Nanobody variants against a bacterial Sel1 repeat family protein

The target, a bacterial Sel1 repeat family protein: MSALGVFRKTLAAASPPEGADLALQAIWWAGRGDWTQAHECAQANEGDPDCDWAHAWLHRKEGDLGNARYWYRCAGRPTPTSSLEQEWMEIATTLLARPLTTLRAES

The starting nanobody (VHH): EVQLVESGGGVVQPGRSLRLSCAASGFTSDYYESHWVRQAPGKGLEWIGYIYVGDTTDYNPSLKSLVTISRDDSTNTLYLQMNSLRAEDTAIYYCAKAVIRVLNGRLTSNLDYWGKGTLVTVSS

A model of the two together, with the target as the first chain:
Amino acid sequence: MSALGVFRKTLAAASPPEGADLALQAIWWAGRGDWTQAHECAQANEGDPDCDWAHAWLHRKEGDLGNARYWYRCAGRPTPTSSLEQEWMEIATTLLARPLTTLRAES
Amino acid sequence: EVQLVESGGGVVQPGRSLRLSCAASGFTSDYYESHWVRQAPGKGLEWIGYIYVGDTTDYNPSLKSLVTISRDDSTNTLYLQMNSLRAEDTAIYYCAKAVIRVLNGRLTSNLDYWGKGTLVTVSS
């Protein structure tokens, strides 16, 4: 099963997988349809490109395209032409494939 | 403090049905895949299937028509219903739990918790 497939299976649980960072938590809550919880996670680490990407997606979902463009710029991402669902999958896949040097390793 | 205890094993005639139970204690809810795995004498482990929070199930294709996994959240008990038992179903049956978590930026799912097993003997 792909990493995205496993991640989607976890959406049936009450909360995000243990060890998920704020960007993954934001996308997890977005996948649950809980815009408010997703937004709280994304804004808790503004300036992090991954959180800013999730933040941009959330504003696109709600139709606030001006705010969405601001957050895409902060994330260093182009404004997408894909569907909301396609972009959600792209964000999740990207976050689940991040190089270890981008994430703090546990020792 | 985490414990899994299987029960319901024993000697059963071919063609009969048997229901195994697995009592779980010490687990926090909801993030665990609950698995049944068996080991026939002198053989390796054979995965039977799992049930996840939200009642999603998946089964070993070779066993799918013979088994059903269910749970009772009020008693924190996992069940394995086996039908049309054959001598080749003689095995030690284990329940096990896997946690899906993020380690070093990667999703992982390992069978971290195991019961001691319950023996099922199908004898003609």
């Amino acid at each position: 099963m792909s990493a995205l497939g496993v991640f989607r299976k976890t959406l049936a649980a009450a909360s995000p997988p243990e060890g998920a960072d704020l960007a993954l938590q934001a996308i997890w809550w977005a996948g649950r349809g809980d815009w408010t919880q997703a937004h709280e996670c994304a804004q808790a680490n503004e300036g992090d490109p991954d959180c800013d990407w999730a933040h941009a997606w959330l504003h696109r979902k709600e139709g606030d395209l001006g705010n969405a463009r601001y957050w895409y710029r902060c994330a260093g991402r182009p404004t997408p032409t894909s569907s909301l669902e396609q972009e959600w999958m792209e964000i999740a896949t990207t976050l689940l494939a991040r190089p270890l040097t981008t994430l703090r390793a546990e020792s | 403090e985490v414990q899994l205890v299987e029960s319901g094993g024993g000697v059963v005639q071919p063609g009969r049905s048997l229901r195994l139970s697995c009592a779980a204690s010490g687990f926090t809810s909801d993030y665990y895949e609950s698995h049944w795995v068996r080991q026939a004498p002198g053989k390796g482990l054979e995965w039977i299937g799992y049930i996840y929070v939200g009642d999603t199930t998946d089964y070993n294709p070779s066993l799918k028509s013979l088994v059903t996994i269910s749970r009772d959240d009020s008693t924190n008990t996992l069940y394995l219903q086996m039908n049309s038992l054959r001598a080749e179903d003689t095995a030690i049956y284990y329940c096990a739990k896997a946690v899906i978590r993020v380690l070093n930026g990667r999703l992982t799912s390992n069978l971290d918790y195991w019961g001691k097993g319950t023996l099922v003997t199908v004898s003609s």

The site ran from the target's N-terminal helix into the loop at A13 to A20, with L24 and the stretch around L96 alongside. Much of it was nonpolar, but target K9 and E18 offered charged side chains. The binder's CDR1 and CDR2 lay around K9 and the start of the loop, while CDR3 reached the hydrophobic face of the helix and the region around E18. Numbering is sequential along each chain and follows no antibody scheme.

All structures and outcomes were computed, and none was measured. Each step was made on the baseline, the best design up to that point, and compared with it.

1. In this binder, L107V sharply reduced predicted binding. The CDR3 leucine had nestled among target A3, V6, F7 and L96, and with valine the nanobody could not be placed reliably. Valine is also hydrophobic, but it is shorter and branches nearer the backbone, so it probably could not fill this patch. The leucine stayed.

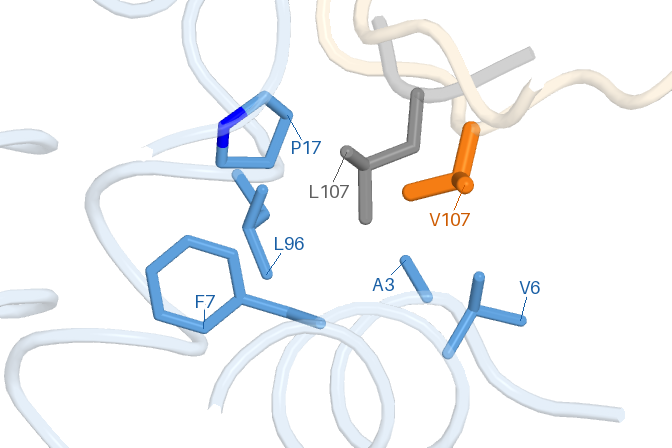
Binder L107V, with the old side chain in gray, the new one in orange, and target A3, V6, F7, P17 and L96 in blue. Throughout, dashed lines are the polar contacts of just the one model drawn; the discussion ignores those that don't recur across predictions.

2. The modelled grip of the V99Y variant on the target tightened. Valine at this CDR3 position had made no consistent contact, whereas tyrosine reached far enough to hydrogen-bond to target E18. CDR1 also engaged further: binder D30 met target A13 and bonded to the A14 backbone, and binder Y31 met target T10. In exchange, binder Y50 lost its hydrogen bond to target K9, and binder I100 left T10. This variant became the baseline.

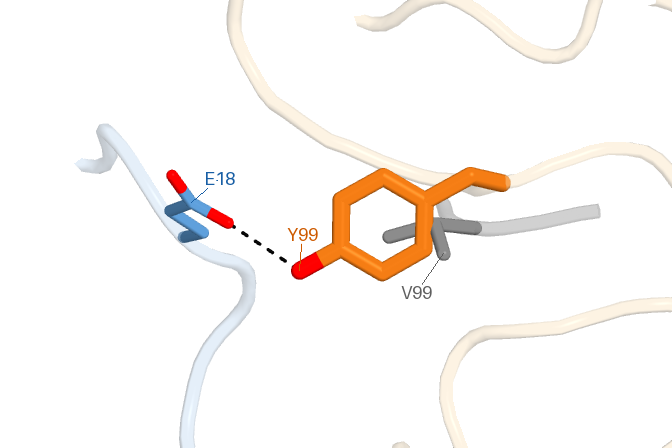
Binder V99Y beside target E18.

3. I100Y+V102S+R106M was predicted to be strongly affinity-reducing. In CDR3, I100 had rested on target V6, V102 had lain along target P17 to A20, and R106 had bonded to the backbone of target R98. No dependable complex emerged for the variant. A bulky ring, a small polar group and the loss of a hydrogen-bond donor could each have hurt, and their effects could not be separated. None was kept.

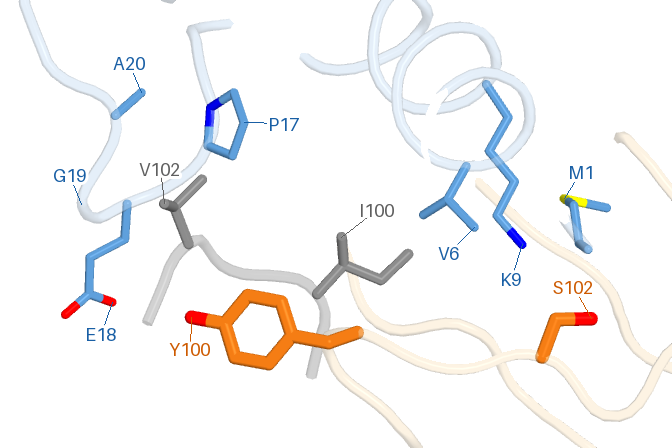
Binder V102S and I100Y laid onto the earlier pose, near target V6, K9 and P17 to A20.

4. D30M greatly reduced this binder's computed binding. The CDR1 aspartate had touched target A13 and hydrogen-bonded to the A14 backbone, and with methionine the docking became uncertain. A short carboxylate can accept a hydrogen bond from an exposed backbone amide, a role that a long nonpolar side chain would likely fill poorly. D30 was retained.

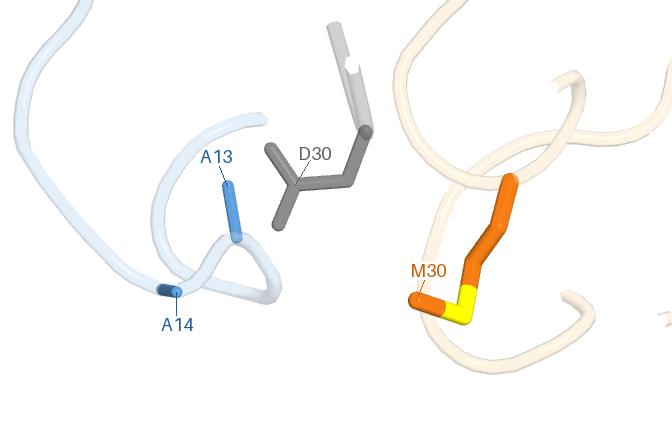
Binder D30M superposed on the earlier pose, with target A13 and A14.

5. The predicted grip of the N104D variant neither tightened nor loosened appreciably. Asparagine and aspartate at this CDR3 position both just grazed target L100, so the added negative charge apparently had little to interact with. The baseline kept its asparagine.

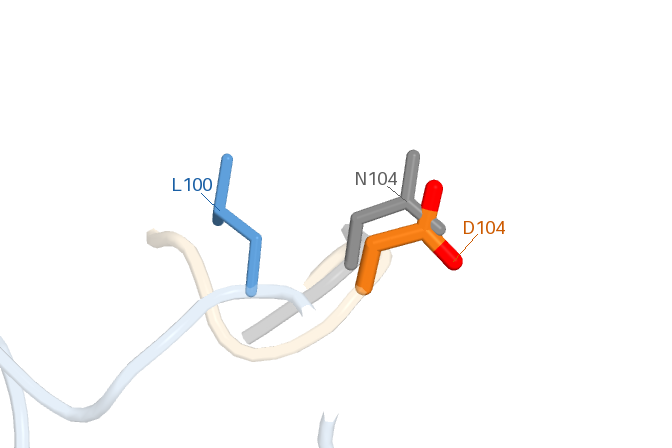
Binder N104D and target L100.

6. Y52R came out as strongly affinity-reducing in the prediction. The CDR2 tyrosine had lain against target K9, and the arginine variant had no well-defined position on the target. An aromatic face suits the methylene chain of a lysine. Arginine removed that face and put a positive charge near another, either of which may explain the loss. The change was dropped.

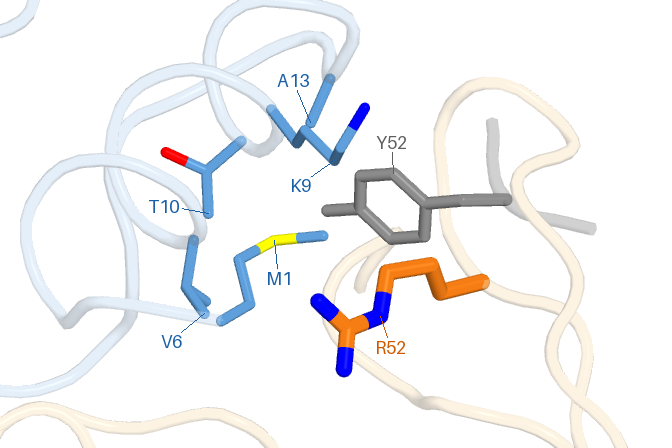
Binder Y52R with target M1, V6, K9, T10 and A13.

7. In this binder, Y99N reduced predicted binding. Asparagine still hydrogen-bonded to target E18, so that bond alone did not seem to account for tyrosine's advantage. In CDR1, D30 came away from target A13, and Y31 lost target T10 and its bond to the S15 backbone, although binder Y50 and I100 regained target K9 and T10, respectively. The larger tyrosine may have helped seat CDR1, and it remained in the baseline.

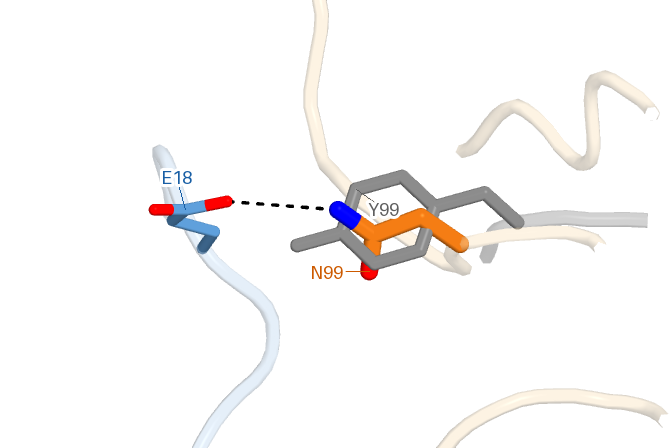
Binder Y99N next to target E18.

8. The computed grip of the Y31H variant tightened markedly. Like tyrosine, the CDR1 histidine lay against target T10, A13 and P17 and bonded to the S15 backbone. It gave up packing against S15 and P16 but added a hydrogen bond to the P16 backbone. Binder Y50 recovered its bond to target K9 and binder I100 returned to T10, while binder V102 left P17. The smaller polar ring probably fitted the junction of helix and loop more comfortably. Y31H was carried forward.

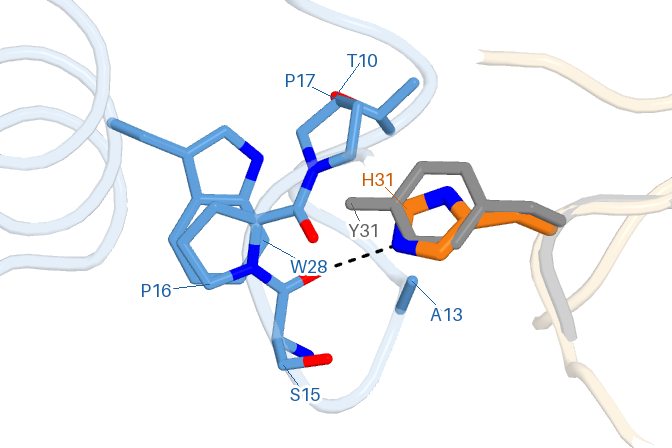
Binder Y31H among target T10, A13, S15, P16, P17 and W28.

9. The prediction for D30Y was a large loss of affinity. Aspartate's contacts with target A13 and the A14 backbone gave way to a model too uncertain to interpret. With methionine and tyrosine both faring badly, this position appeared to need something short and polar, though size and charge were not tested separately. The baseline was unchanged.

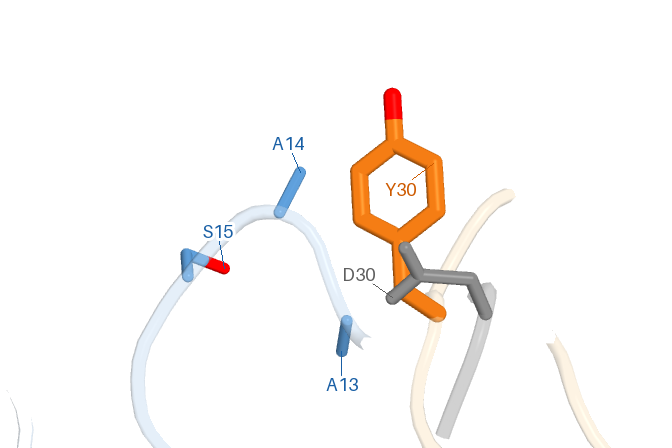
Binder D30Y beside target A13, A14 and S15.

10. E33W+R101K+R106W steeply reduced modelled binding. Binder E33 had formed a salt bridge with target K9, binder R101 had leaned on target E18, and binder R106 had touched target L100 while bonding to the R98 backbone. The variant found no convincing placement. Lysine preserved a charge, while each tryptophan replaced one with a bulky ring, but no single change could be blamed. The set was discarded.

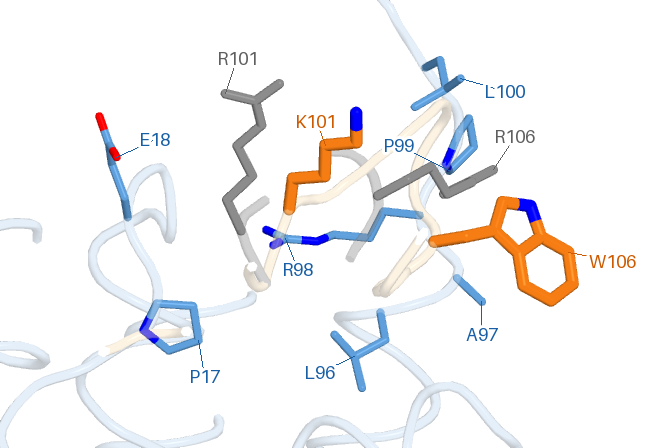
Binder R106W and R101K laid onto the earlier pose, with target P17, E18 and L96 to L100.

11. The predicted grip of the Y52F+T56I+V102I variant tightened. In CDR2, F52 lay on target K9 and T10 as tyrosine had, and I56 took over threonine's contact with K9. In CDR3, I102 kept the main-chain hydrogen bond to target E18 and the packing on G19 and A20, and it also reached L24. Binder L107 picked up target A3, and binder H31 gained packing on target S15 while losing its bond to P16. More nonpolar surface at existing contacts plausibly helped, but the credit belonged to the set, which joined the baseline whole.

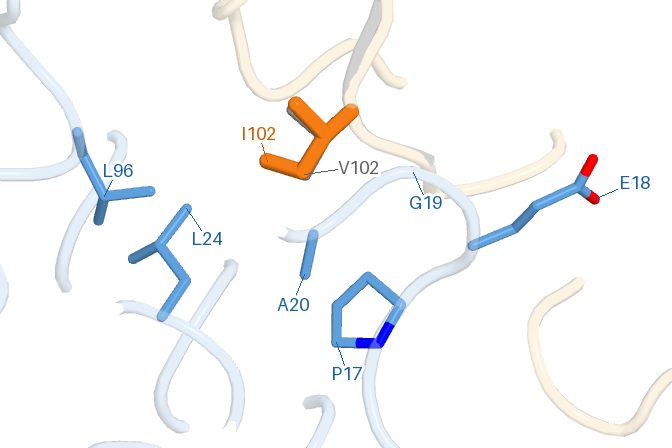
Binder V102I with target P17 to A20, L24 and L96.

12. V53W was computed to be strongly affinity-reducing. The CDR2 valine had sat against target A12 and A13, and with tryptophan no trustworthy binding mode was found. Alanines at the end of a helix offer a shallow surface, where an indole probably had no room without displacing its neighbours. Valine stayed.

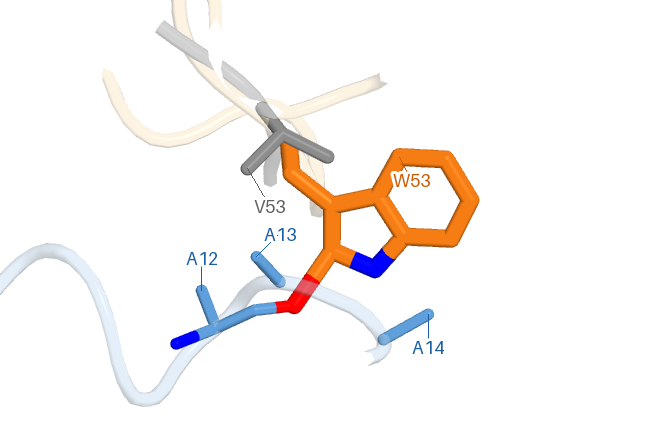
Binder V53W near target A12, A13 and A14.

13. In this binder, H31T+R101N+R106Y greatly reduced predicted binding. The changes replaced the histidine lying between target T10 and P17, the arginine against target E18, and the arginine bonded to the target R98 backbone. Shorter side chains at binder positions 31 and 101, or the loss of positive charge, might have mattered, but the complex was too poorly defined to say. The baseline stood.

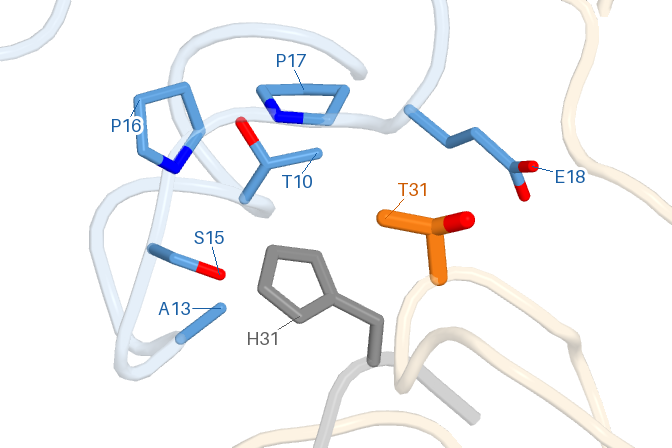
Binder H31T with target T10, A13 and S15 to E18.

14. The modelled grip of the V53P+Y99H+I102V variant loosened. Binder P53 only brushed target A12, where valine had covered A12 and A13. Binder H99 lacked tyrosine's hydrogen bond and scarcely reached target E18, and binder V102 kept its main-chain bond but fell short of target L24. Elsewhere, binder H31 gained target P16 and binder L107 lost target A3. Contact thinned at every changed position, so the cost may have been shared. None was carried forward.

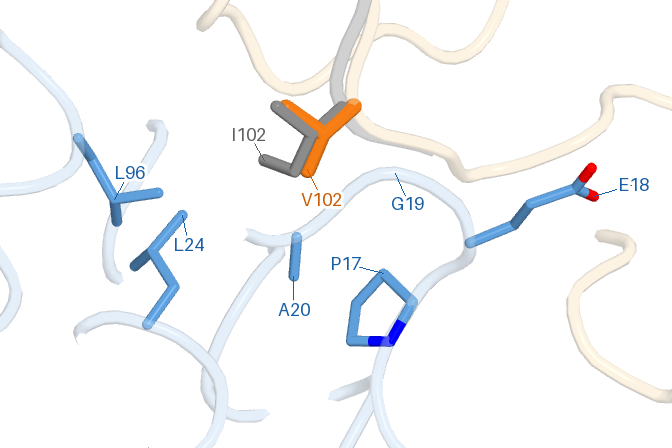
Binder I102V alongside target P17 to A20, L24 and L96.

15. E33G was strongly affinity-reducing in the computation. Glycine abolished the CDR1 salt bridge to target K9 and made no lasting contact of its own. Binder Y50 also lost its bond to K9, and binder H31 came off target T10 and P17, with only a new contact between binder D58 and target M1 in return. The charge pair seemed to hold its neighbours in register, although glycine's flexibility could have contributed. E33 was kept.

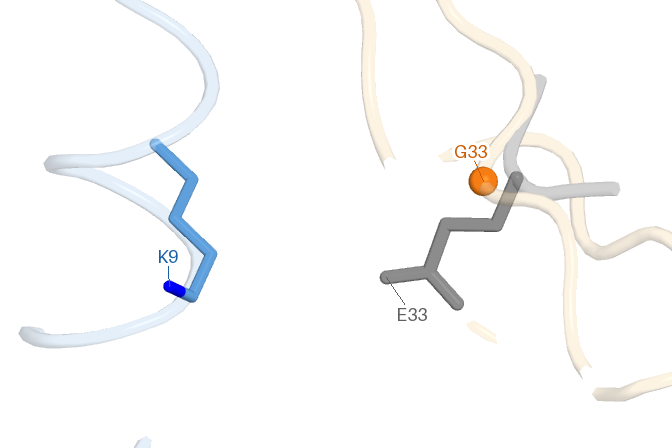
Binder E33G and target K9.

16. N104R left this binder's predicted binding about the same. Arginine merely skimmed target L100, as asparagine had. Since neither a negative nor a positive charge made a clear difference, this position probably lay at the rim of the interface. The change was not adopted.

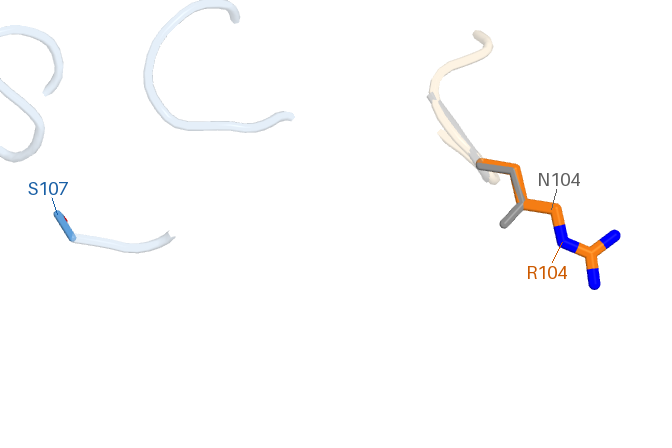
Binder N104R with target S107.

17. The computed grip of the I100P+I102R+R106G variant loosened drastically. In CDR3, I100 had covered target V6 and T10, I102 had met target G19, A20 and L24, and R106 had held the target R98 backbone. The variant could not be docked with any certainty. Proline may have distorted the loop, arginine brought charge to a nonpolar patch, and glycine removed a side chain altogether, but their separate costs were unknown. The baseline was retained.

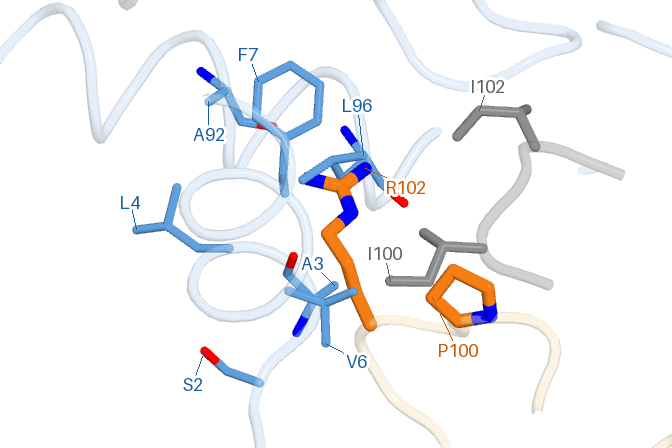
Binder I102R and I100P superposed on the earlier pose, with target A3, V6, F7, A92 and L96 among the residues drawn.

The best design overall was the baseline set at step 11. It differed from the start by Y31H+Y52F+T56I+V99Y+V102I, was predicted to bind far better, and had a confidently modelled interface.

Its sequence: EVQLVESGGGVVQPGRSLRLSCAASGFTSDHYESHWVRQAPGKGLEWIGYIFVGDITDYNPSLKSLVTISRDDSTNTLYLQMNSLRAEDTAIYYCAKAYIRILNGRLTSNLDYWGKGTLVTVSS

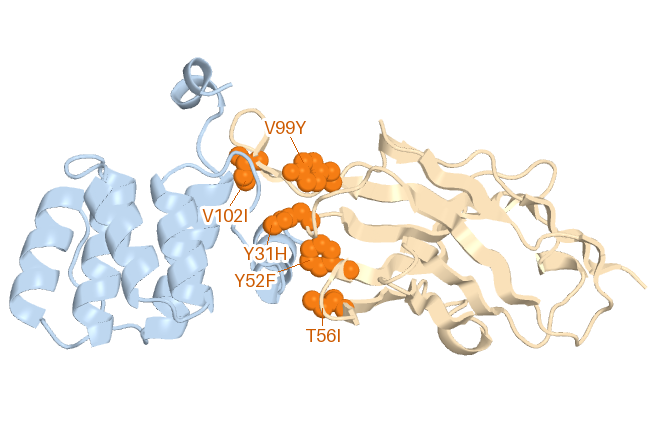
The whole final complex, with the target pale blue, the binder pale orange, and the side chains that differ from the start as orange spheres.

Against this target, the predictions favored a binder that surrounded K9, with E33 supplying the opposite charge, Y50 a hydrogen bond, and F52 and I56 nonpolar packing. Along the target loop, they favored compact polar side chains that could bond to exposed backbone, namely binder D30 and H31, with a small hydrophobic V53 against the nearby alanines. In CDR3, they preferred tyrosine at 99 facing target E18 and the full reach of leucine at 107 against target V6, F7 and L96. Aliphatic side chains at binder positions 100 and 102 and arginines at 101 and 106 also belonged to the favored interface, though these were only ever changed in combination. Binder position 104 tolerated either charge. The predictions argued against removing the binder's acid at 33, putting arginine at 52, adding bulk at 30 or 53, and shortening the side chains at 99 or 107.